# Reading a nanobody interface on isonitrile hydratase

A phenylalanine on a helix of isonitrile hydratase offers a binder an aromatic surface, with polar loops and charged side chains nearby. Here a nanobody is edited against that site. Structures and outcomes alike are predictions, with no experimental measurements behind them.

Target sequence: MKIAIVCFDNFTDIDVFLPWDLLNRVRLVGGISDWDVQLLGTEQSHISMSGLRIPMTGSISNIPFADAVIFASGKGVKDLYKNQQYINSIHVDPQRQLIGSMCSGSLLLGAKKLLTGKKATTYPSAVEQLKEFGVEVIEKSFVNEGNISTAAGCFAAQELSAWIIRTLLNEEMVDIVLETVQPVGKGLYF

Starting nanobody: QVQLVETGGGLVQAGGSLRLSCATSGFSVSDSNSGWYRQAPGKERELVASISIEGKTNYADSVKGRFTISRDNAKNTISLEMNSLKPDDTAVYYCNILIESDPFADNWGQGTQVTVSS

Modelled complex:
């Protein structure tokens, strides 16, 4: 199984690394060795919104070979969702792949015409822009429409990651992973 | 140096067949994720078929059941067998290869023209 997280300059750190960490726990805690999480970009590294240089694991040309694809958020989305060269370089298939977004990353799904006529959520500052793509914007942390899901708010990465793990594996693995990140005293074991 | 050369394009009548071949050098195709893309005049390049390192194949809806991608590790080639061709399949076809040892290398051939007449 291959899970791709799509990054770019000025991505929101937590909206990449929270799903990165949760999804990697399938391998690291759940013991599934055939589970590869990838950071994909247009360069060998990208600068996050906090100013960290983060190495990518590959180019966005690898996206078609992933079983699930998550689009990151950040100020960088504003430079990219109207950039037709960038948008046209992204090749996803919602009939075969699970496609997700964190916060403002939903604007990239809108630009790919993946959300037209569908329900979705997004970060509050992106609601009006997302509606311009013909999207019914729902004020929820997580919205699922078949093979496409949108998450809003950084901690909605738990719901997004759970959806990917449940769909590609099973509910037991979801429980194993999510129990490791719960606040102490609410059923978390180390 | 990695090189990709597409061959097998041409003019064919609707309902006909063509077989495209991508000859590769400078690496082993067994270590690659590969795809066939096409670009019609005035349109963006689209992915029509892919084959993973593990041998998993995928197809665009517009070509499912008509096109078959394959990899020949001995000949170091990626092929696209195209059957039941339609005028809408008219495009320049490109092979693209992503090498596991260099996952940033974006290797494209020069393309081969496929023209389907009605």
């Amino acid at each position: 199984m291959k899970i791709a997280i799509v990054c770019f300059d000025n991505f929101t750190d937590i909206d990449v690394f929270l799903p990165w960490d949760l999804l990697n726990r399938v391998r690291l805690v759940g013991g599934i060795s055939d589970w590869d999480v990838q950071l994909l970009g247009t360069e060998q590294s990208h600068i996050s919104m906090s100013g960290l240089r983060i190495p990518m694991t590959g180019s966005i040309s690898n996206i078609p070979f992933a079983d699930a694809v998550i689009f990151a958020s950040g100020k960088g989305v504003k430079d990219l969702y109207k950039n037709q060269q960038y948008i046209n370089s992204i090749h996803v298939d919602p009939q075969r792949q699970l496609i997700g977004s964190m916060c403002s990353g939903s604007l990239l799904l809108g630009a790919k015409k993946l959300l037209t006529g569908k329900k979705a959520t997004t970060y509050p500052s992106a609601v009006e822009q997302l509606k311009e793509f013909g999207v019914e914007v729902i004020e929820k942390s997580f919205v699922n429409e078949g093979n496409i899901s949108t998450a809003a708010g950084c901690f909605a990465a738990q719901e997004l990651s759970a959806w990917i793990i449940r769909t590609l594996l099973n509910e037991e693995m979801v429980d194993i992973v999510l129990e490791t990140v719960q606040p102490v005293g609410k059923g978390l074991y180390f | 140096q990695v090189q990709l050369v597409e061959t097998g394009g041409g003019l064919v009548q609707a309902g006909g067949s063509l077989r495209l071949s991508c000859a590769t050098s400078g690496f082993s195709v067994s270590d690659s994720n590969s795809g066939w893309y096409r670009q019609a005049p005035g349109k963006e390049r689209e992915l029509v078929a892919s084959i993973s390192i593990e041998g998993k194949t995928n197809y665009a809806d517009s070509v499912k059941g008509r096109f078959t991608i394959s990899r020949d590790n001995a000949k170091n080639t990626i092929s696209l067998e195209m059957n039941s061709l339609k005028p809408d399949d008219t495009a320049v076809y490109y092979c693209n290869i992503l090498i596991e040892s260099d996952p940033f290398a974006d290797n494209w051939g020069q393309g081969t023209q496929v023209t389907v007449s009605s």

Numbering is sequential along each chain, without an antibody scheme. That phenylalanine, target F65, initially meets binder N33 in CDR1, S50 in CDR2 and L98 in CDR3. Each mutant is made from the best design so far, and edits carry forward only where stated.

## CDR3 and the surroundings of target F65

Does I99P compromise predicted binding?

Result: It doesn't; it strengthens it in the model, and I99P is kept. Neither residue at this CDR3 position steadily touches the target. Proline restricts the backbone, so it may help shape the loop.

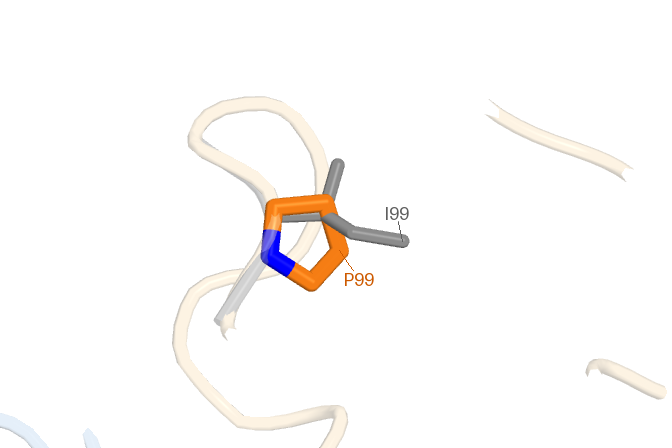
I99P, with the old side chain gray and the new one orange; target residues, blue in close-ups, are too distant to appear here. Only one of the repeated predictions is pictured each time, with dashes for its possible hydrogen bonds; the discussion ignores those that don't recur across predictions.

Is N33Q/N58Q a good idea or a bad idea for binding?

Result: A bad idea; predicted binding drops sharply. Binder N33 lay against target F65, and binder N58 hydrogen-bonded to target R96. Glutamine carries the same amide one carbon farther out, yet the mutant cannot be placed reliably. Reach may matter at either position.

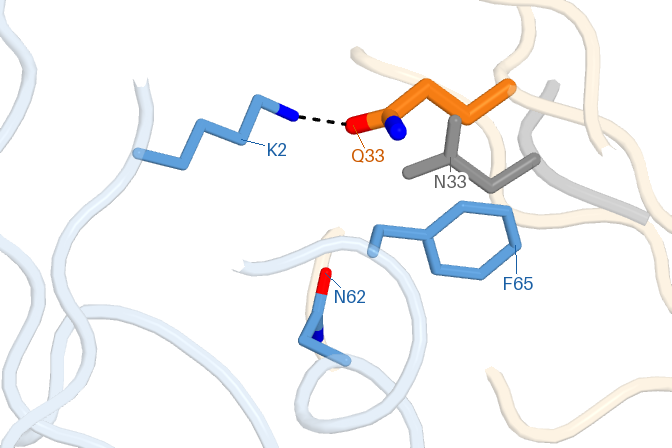
N33Q beside target K2, N62 and F65.

Can I order L98V without worrying about losing binding?

Result: Yes, binding is expected to hold steady, though the edit is not adopted. The smaller valine retains target S61 but loses N62 and F65. A new hydrogen bond from binder N33 to target N62 may compensate.

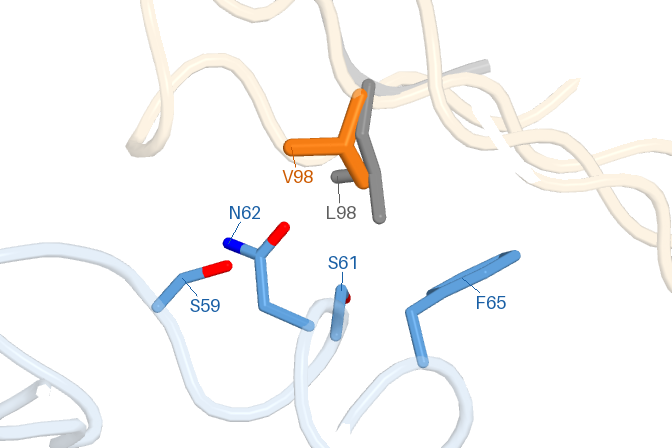
L98V with target S59, S61, N62 and F65.

What effect does L98I/P99I have on affinity?

Result: Predicted affinity decreases. Binder I98 reaches target S61 and N62 but not F65, and binder F104 loses target S59. Position 99 still makes no lasting contact, but undoing the helpful proline plausibly contributes.

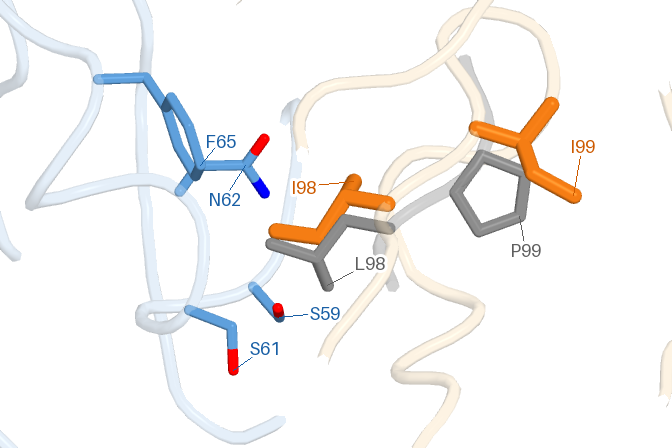
L98I/P99I near target S61, N62 and F65.

## CDR2, CDR3 and the target loops

Does E54G/F104P bind less well than the best design so far?

Result: Yes, far less well in the prediction, with no dependable binding arrangement. Binder E54 had formed a salt bridge with target K2, while binder F104 spread across target E43, Q44 and M56 through S59. Losing the charge, losing the ring or altering the backbone could each be responsible.

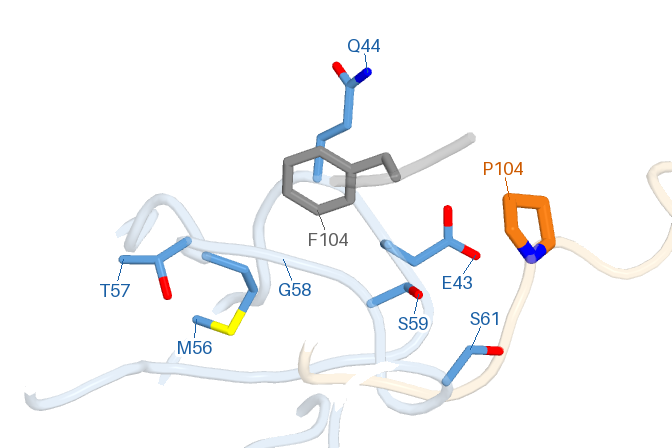
F104P laid onto the earlier design's pose, with target E43, Q44 and M56 through S59.

Does K56L/N58R compromise binding?

Result: Yes, modelled binding is compromised. Leucine cannot keep the salt bridge from binder K56 to target D67. The new arginine still touches target R96 but brings two positive charges together. Both changes may carry an electrostatic cost.

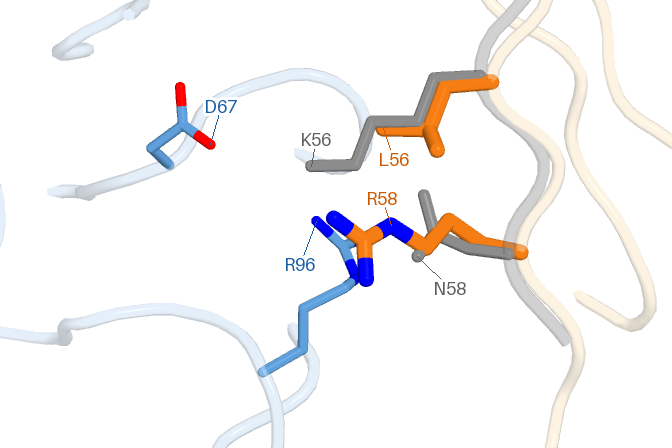
K56L/N58R beside target D67 and R96.

N33L/L98P: good idea or bad idea for binding?

Result: A bad idea; computed binding falls steeply, and no convincing complex emerges. Both original residues touched target F65, with binder L98 also meeting target S61 and N62. Leucine removes a hydrogen-bonding amide, and proline may distort the base of CDR3.

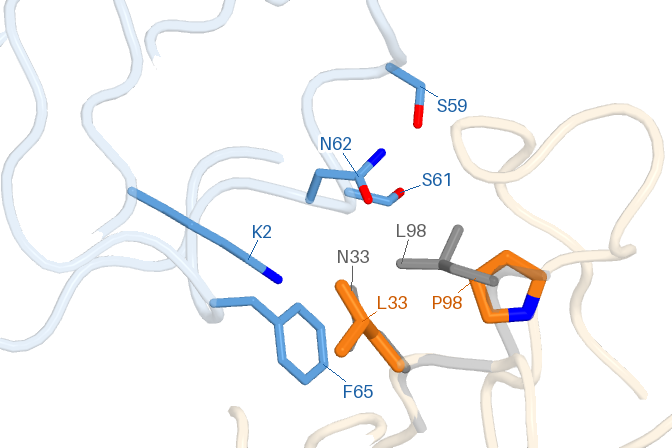
N33L/L98P overlaid on the earlier design's pose, near target S61, N62 and F65.

Can I order L98V/F104A without risking binding?

Result: Yes, binding is predicted to improve, and both edits are kept. Binder V98 meets target S61 and N62, while the alanine retains only target Q44 from the ring's broad footprint. Elsewhere, binder N33 hydrogen-bonds to target N62, binder S52 reaches target F65, and binder E100 forms a salt bridge with target K2. Binder K56 loses its salt bridge, and binder P103 its backbone hydrogen bond to target N62.

Since L98V alone was neutral, removing the ring seems to help in this setting, perhaps by letting the nanobody settle differently.

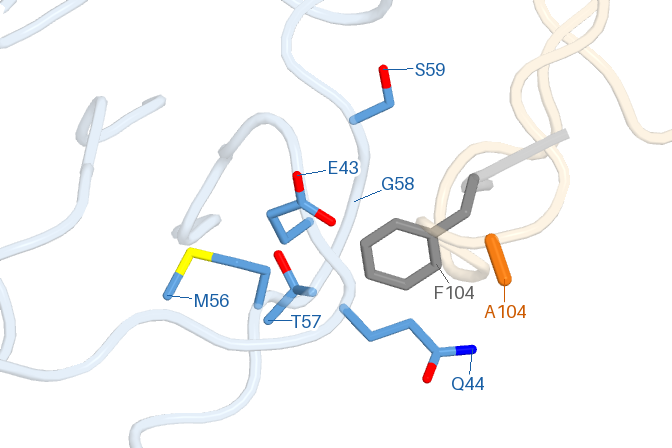
F104A with target E43, Q44 and M56 through S59.

How does N58P affect affinity?

Result: Predicted affinity decreases greatly. Binder N58 had rested against target R96; with proline, the nanobody's placement becomes uncertain. Proline lacks both the side-chain amide and a backbone NH, so it may disturb the contact or the local fold.

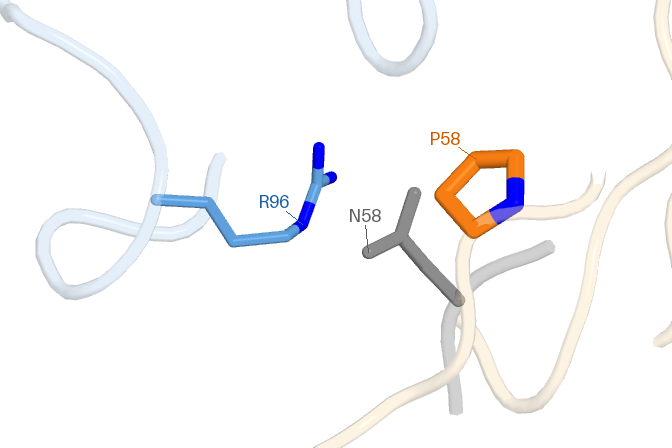
N58P next to target R96.

Does P103A bind less well than the best design so far?

Result: No, about as well in the model, and the edit is left behind. Alanine keeps proline's contacts with target M56 and G58 but loses Q44, suggesting that this ring is dispensable.

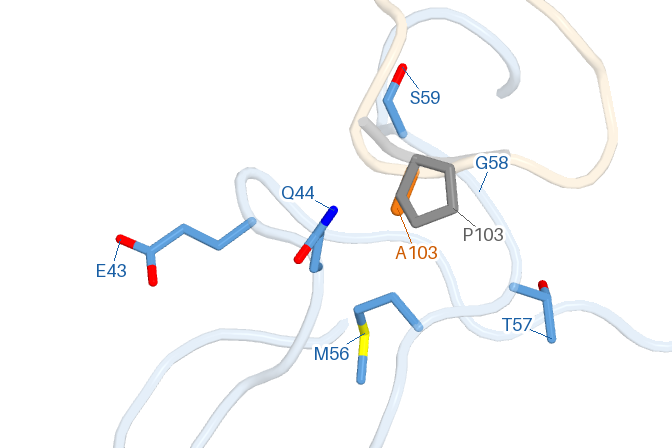
P103A near target Q44, M56 and G58.

Does P103L/D106Y compromise binding?

Result: Yes, predicted binding is severely compromised. Leucine keeps proline's partners and adds target T57, but binder A104 loses target Q44. Tyrosine gives up aspartate's hydrogen bond to target S61 and only grazes target S59 and S61. A compact carboxylate probably suits these serines better, although neither edit is isolated.

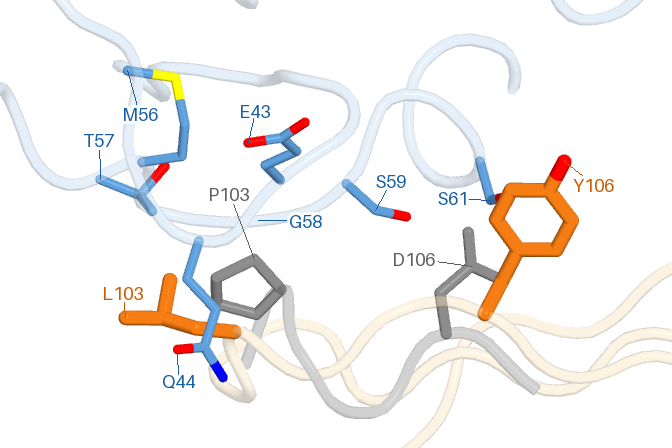
P103L/D106Y with target Q44, T57, S59 and S61.

## Along the target helix from S61 to F65

Is S52Y/V98A a good or a bad idea for binding?

Result: A bad one; modelled binding drops heavily, leaving no trustworthy docking. Binder S52 had touched target F65, and binder V98 target S61 and N62. Tyrosine may crowd the helix, while alanine may be too short to support it.

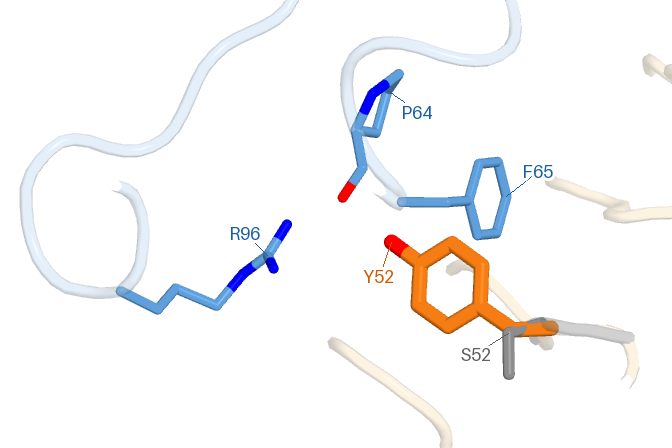
S52Y placed on the earlier design's pose, beside target P64, F65 and R96.

Can I order N58D/D106E without fear of losing binding?

Result: No, a large drop is predicted. Binder N58 had met target R96, and binder D106 hydrogen-bonded to target S61. Aspartate near arginine sounds attractive, and glutamate preserves charge, but the complex is too uncertain for contacts to explain the loss.

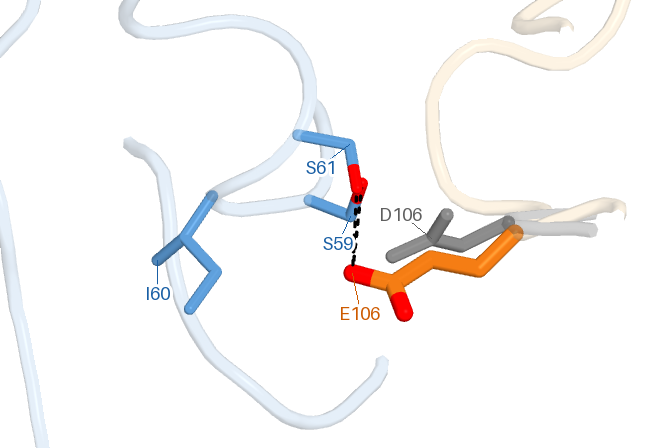
D106E beside target S59, I60 and S61.

What does V98I/A104F do to affinity?

Result: There is no discernible effect on predicted affinity, so the pair is not adopted. Isoleucine keeps valine's partners, and phenylalanine regains its broad footprint on the target loops. Binder K56 and P103 recover their earlier polar bonds, while binder S52 loses target F65 and binder E100 loses both its salt bridge and its proximity to the like-charged target D36. The two contact patterns appear comparable.

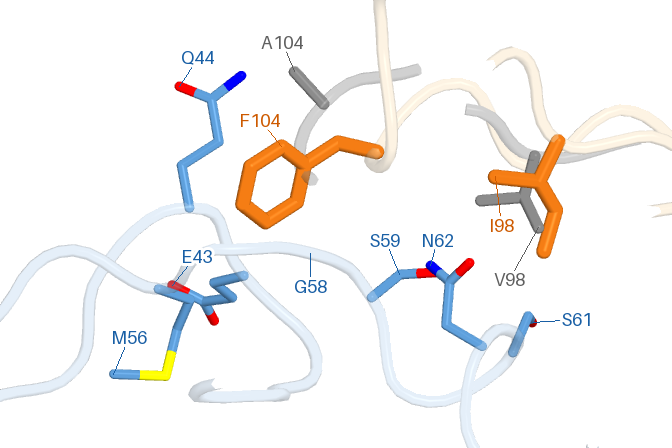
V98I/A104F with target Q44, M56, S61 and N62.

Does S50P/V98F bind less well than the best design so far?

Result: Yes, much less well by prediction. Binder position 50 still touches target F65. The new phenylalanine trades target N62 for F65, and binder S52 loses its contact there. Ring bulk or proline strain may outweigh the new aromatic contact.

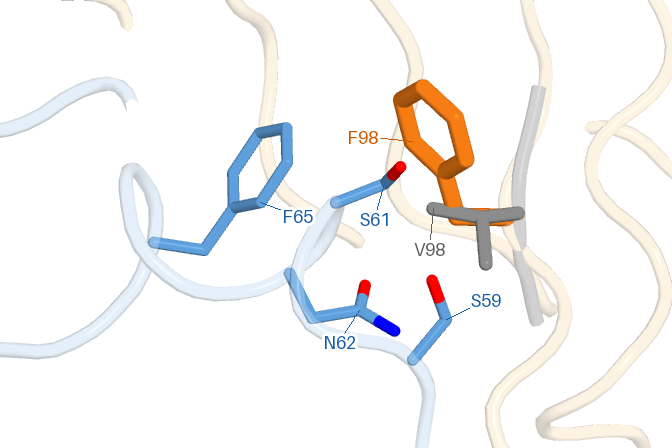
V98F among target S59, S61, N62 and F65.

## The binder loops around target K2 and R96

Does I53K/A105G compromise binding?

Result: It doesn't; predicted binding strengthens, and both edits are kept. Binder I53 only brushed target K2, and its replacement has no stable partner. Neither does binder position 105, before or after. The contacts do not explain this gain.

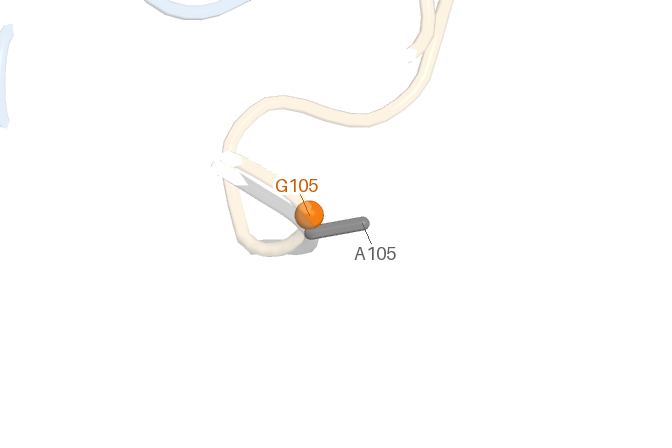
A105G, with no target residue near enough to draw.

I51R/N58L: good idea or bad idea for binding?

Result: A bad idea; computed binding plunges, and no reliable placement is found. Binder I51 had skimmed target F65, while binder N58 leaned on target R96. Arginine may disrupt the nanobody's own packing, or leucine may suit a charged neighbour poorly.

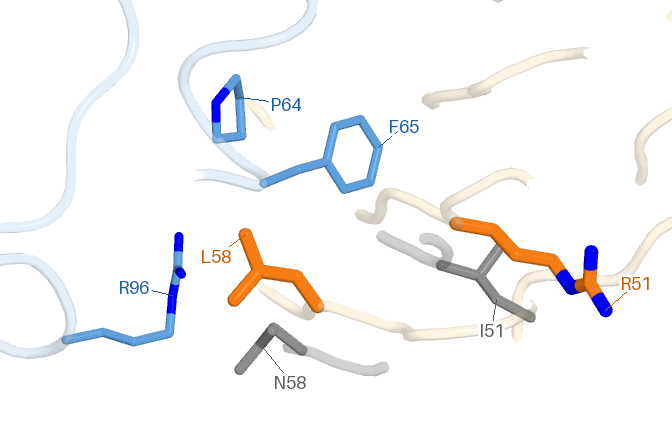
I51R/N58L near target P64, F65 and R96.

Can I order E54D/E100D without worrying about binding?

Result: No, binding is expected to drop. Both glutamates formed salt bridges with target K2. Binder D54 loses its bridge; binder D100 keeps one but no longer nestles against the lysine, and remains near the like-charged target D36. With charge unchanged, shorter reach is a likely cause.

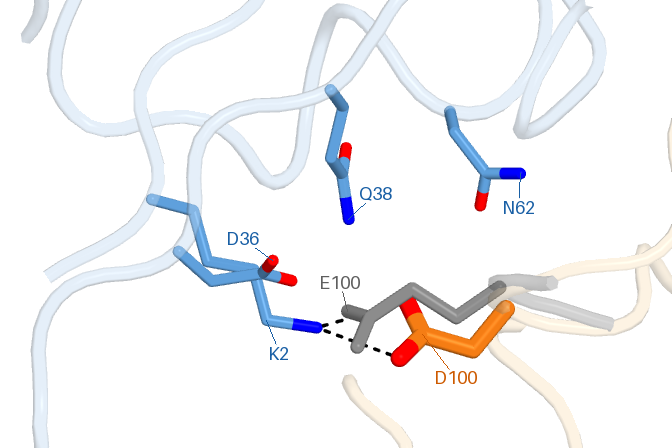
E100D with target K2, D36, Q38 and N62.

## The whole interface

The best design overall carries I53K/L98V/I99P/F104A/A105G. It is predicted to bind far better than the start, with a confidently modelled interface.

Final nanobody: QVQLVETGGGLVQAGGSLRLSCATSGFSVSDSNSGWYRQAPGKERELVASISKEGKTNYADSVKGRFTISRDNAKNTISLEMNSLKPDDTAVYYCNIVPESDPAGDNWGQGTQVTVSS

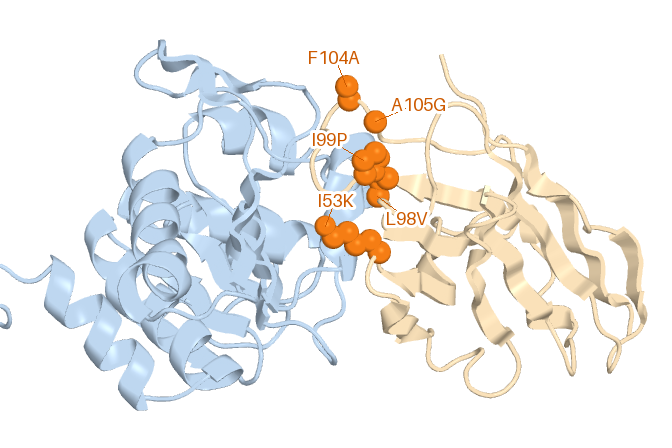
The final complex, with the target pale blue, the binder pale orange and side chains changed from the start as orange spheres.

Along the target helix, the predictions favor modest side chains: binder N33 and S50 against target F65, and binder V98 against target S61 and N62. Binder N33 and the P99 backbone also hydrogen-bond to target N62. The unedited framework residues Y37, E44 and L47 meet target H91, N88 and P64, respectively.

Around this centre, they favor long acidic side chains at binder 54 and 100 for target K2, asparagine at binder 58 for target R96, and aspartate at binder 106 for target S59 and S61. The CDR3 tip is more tolerant, accepting proline or alanine at 103, and at 104 either alanine alongside V98 or phenylalanine alongside I98.

The predictions argue against replacing binder N58, shortening both acids at target K2, or adding aromatic bulk along the helix. Proline helps at binder 99 but features in large predicted losses at 50, 58, 98 and 104. Apart from N58P, these warnings come from paired edits, so individual blame remains uncertain.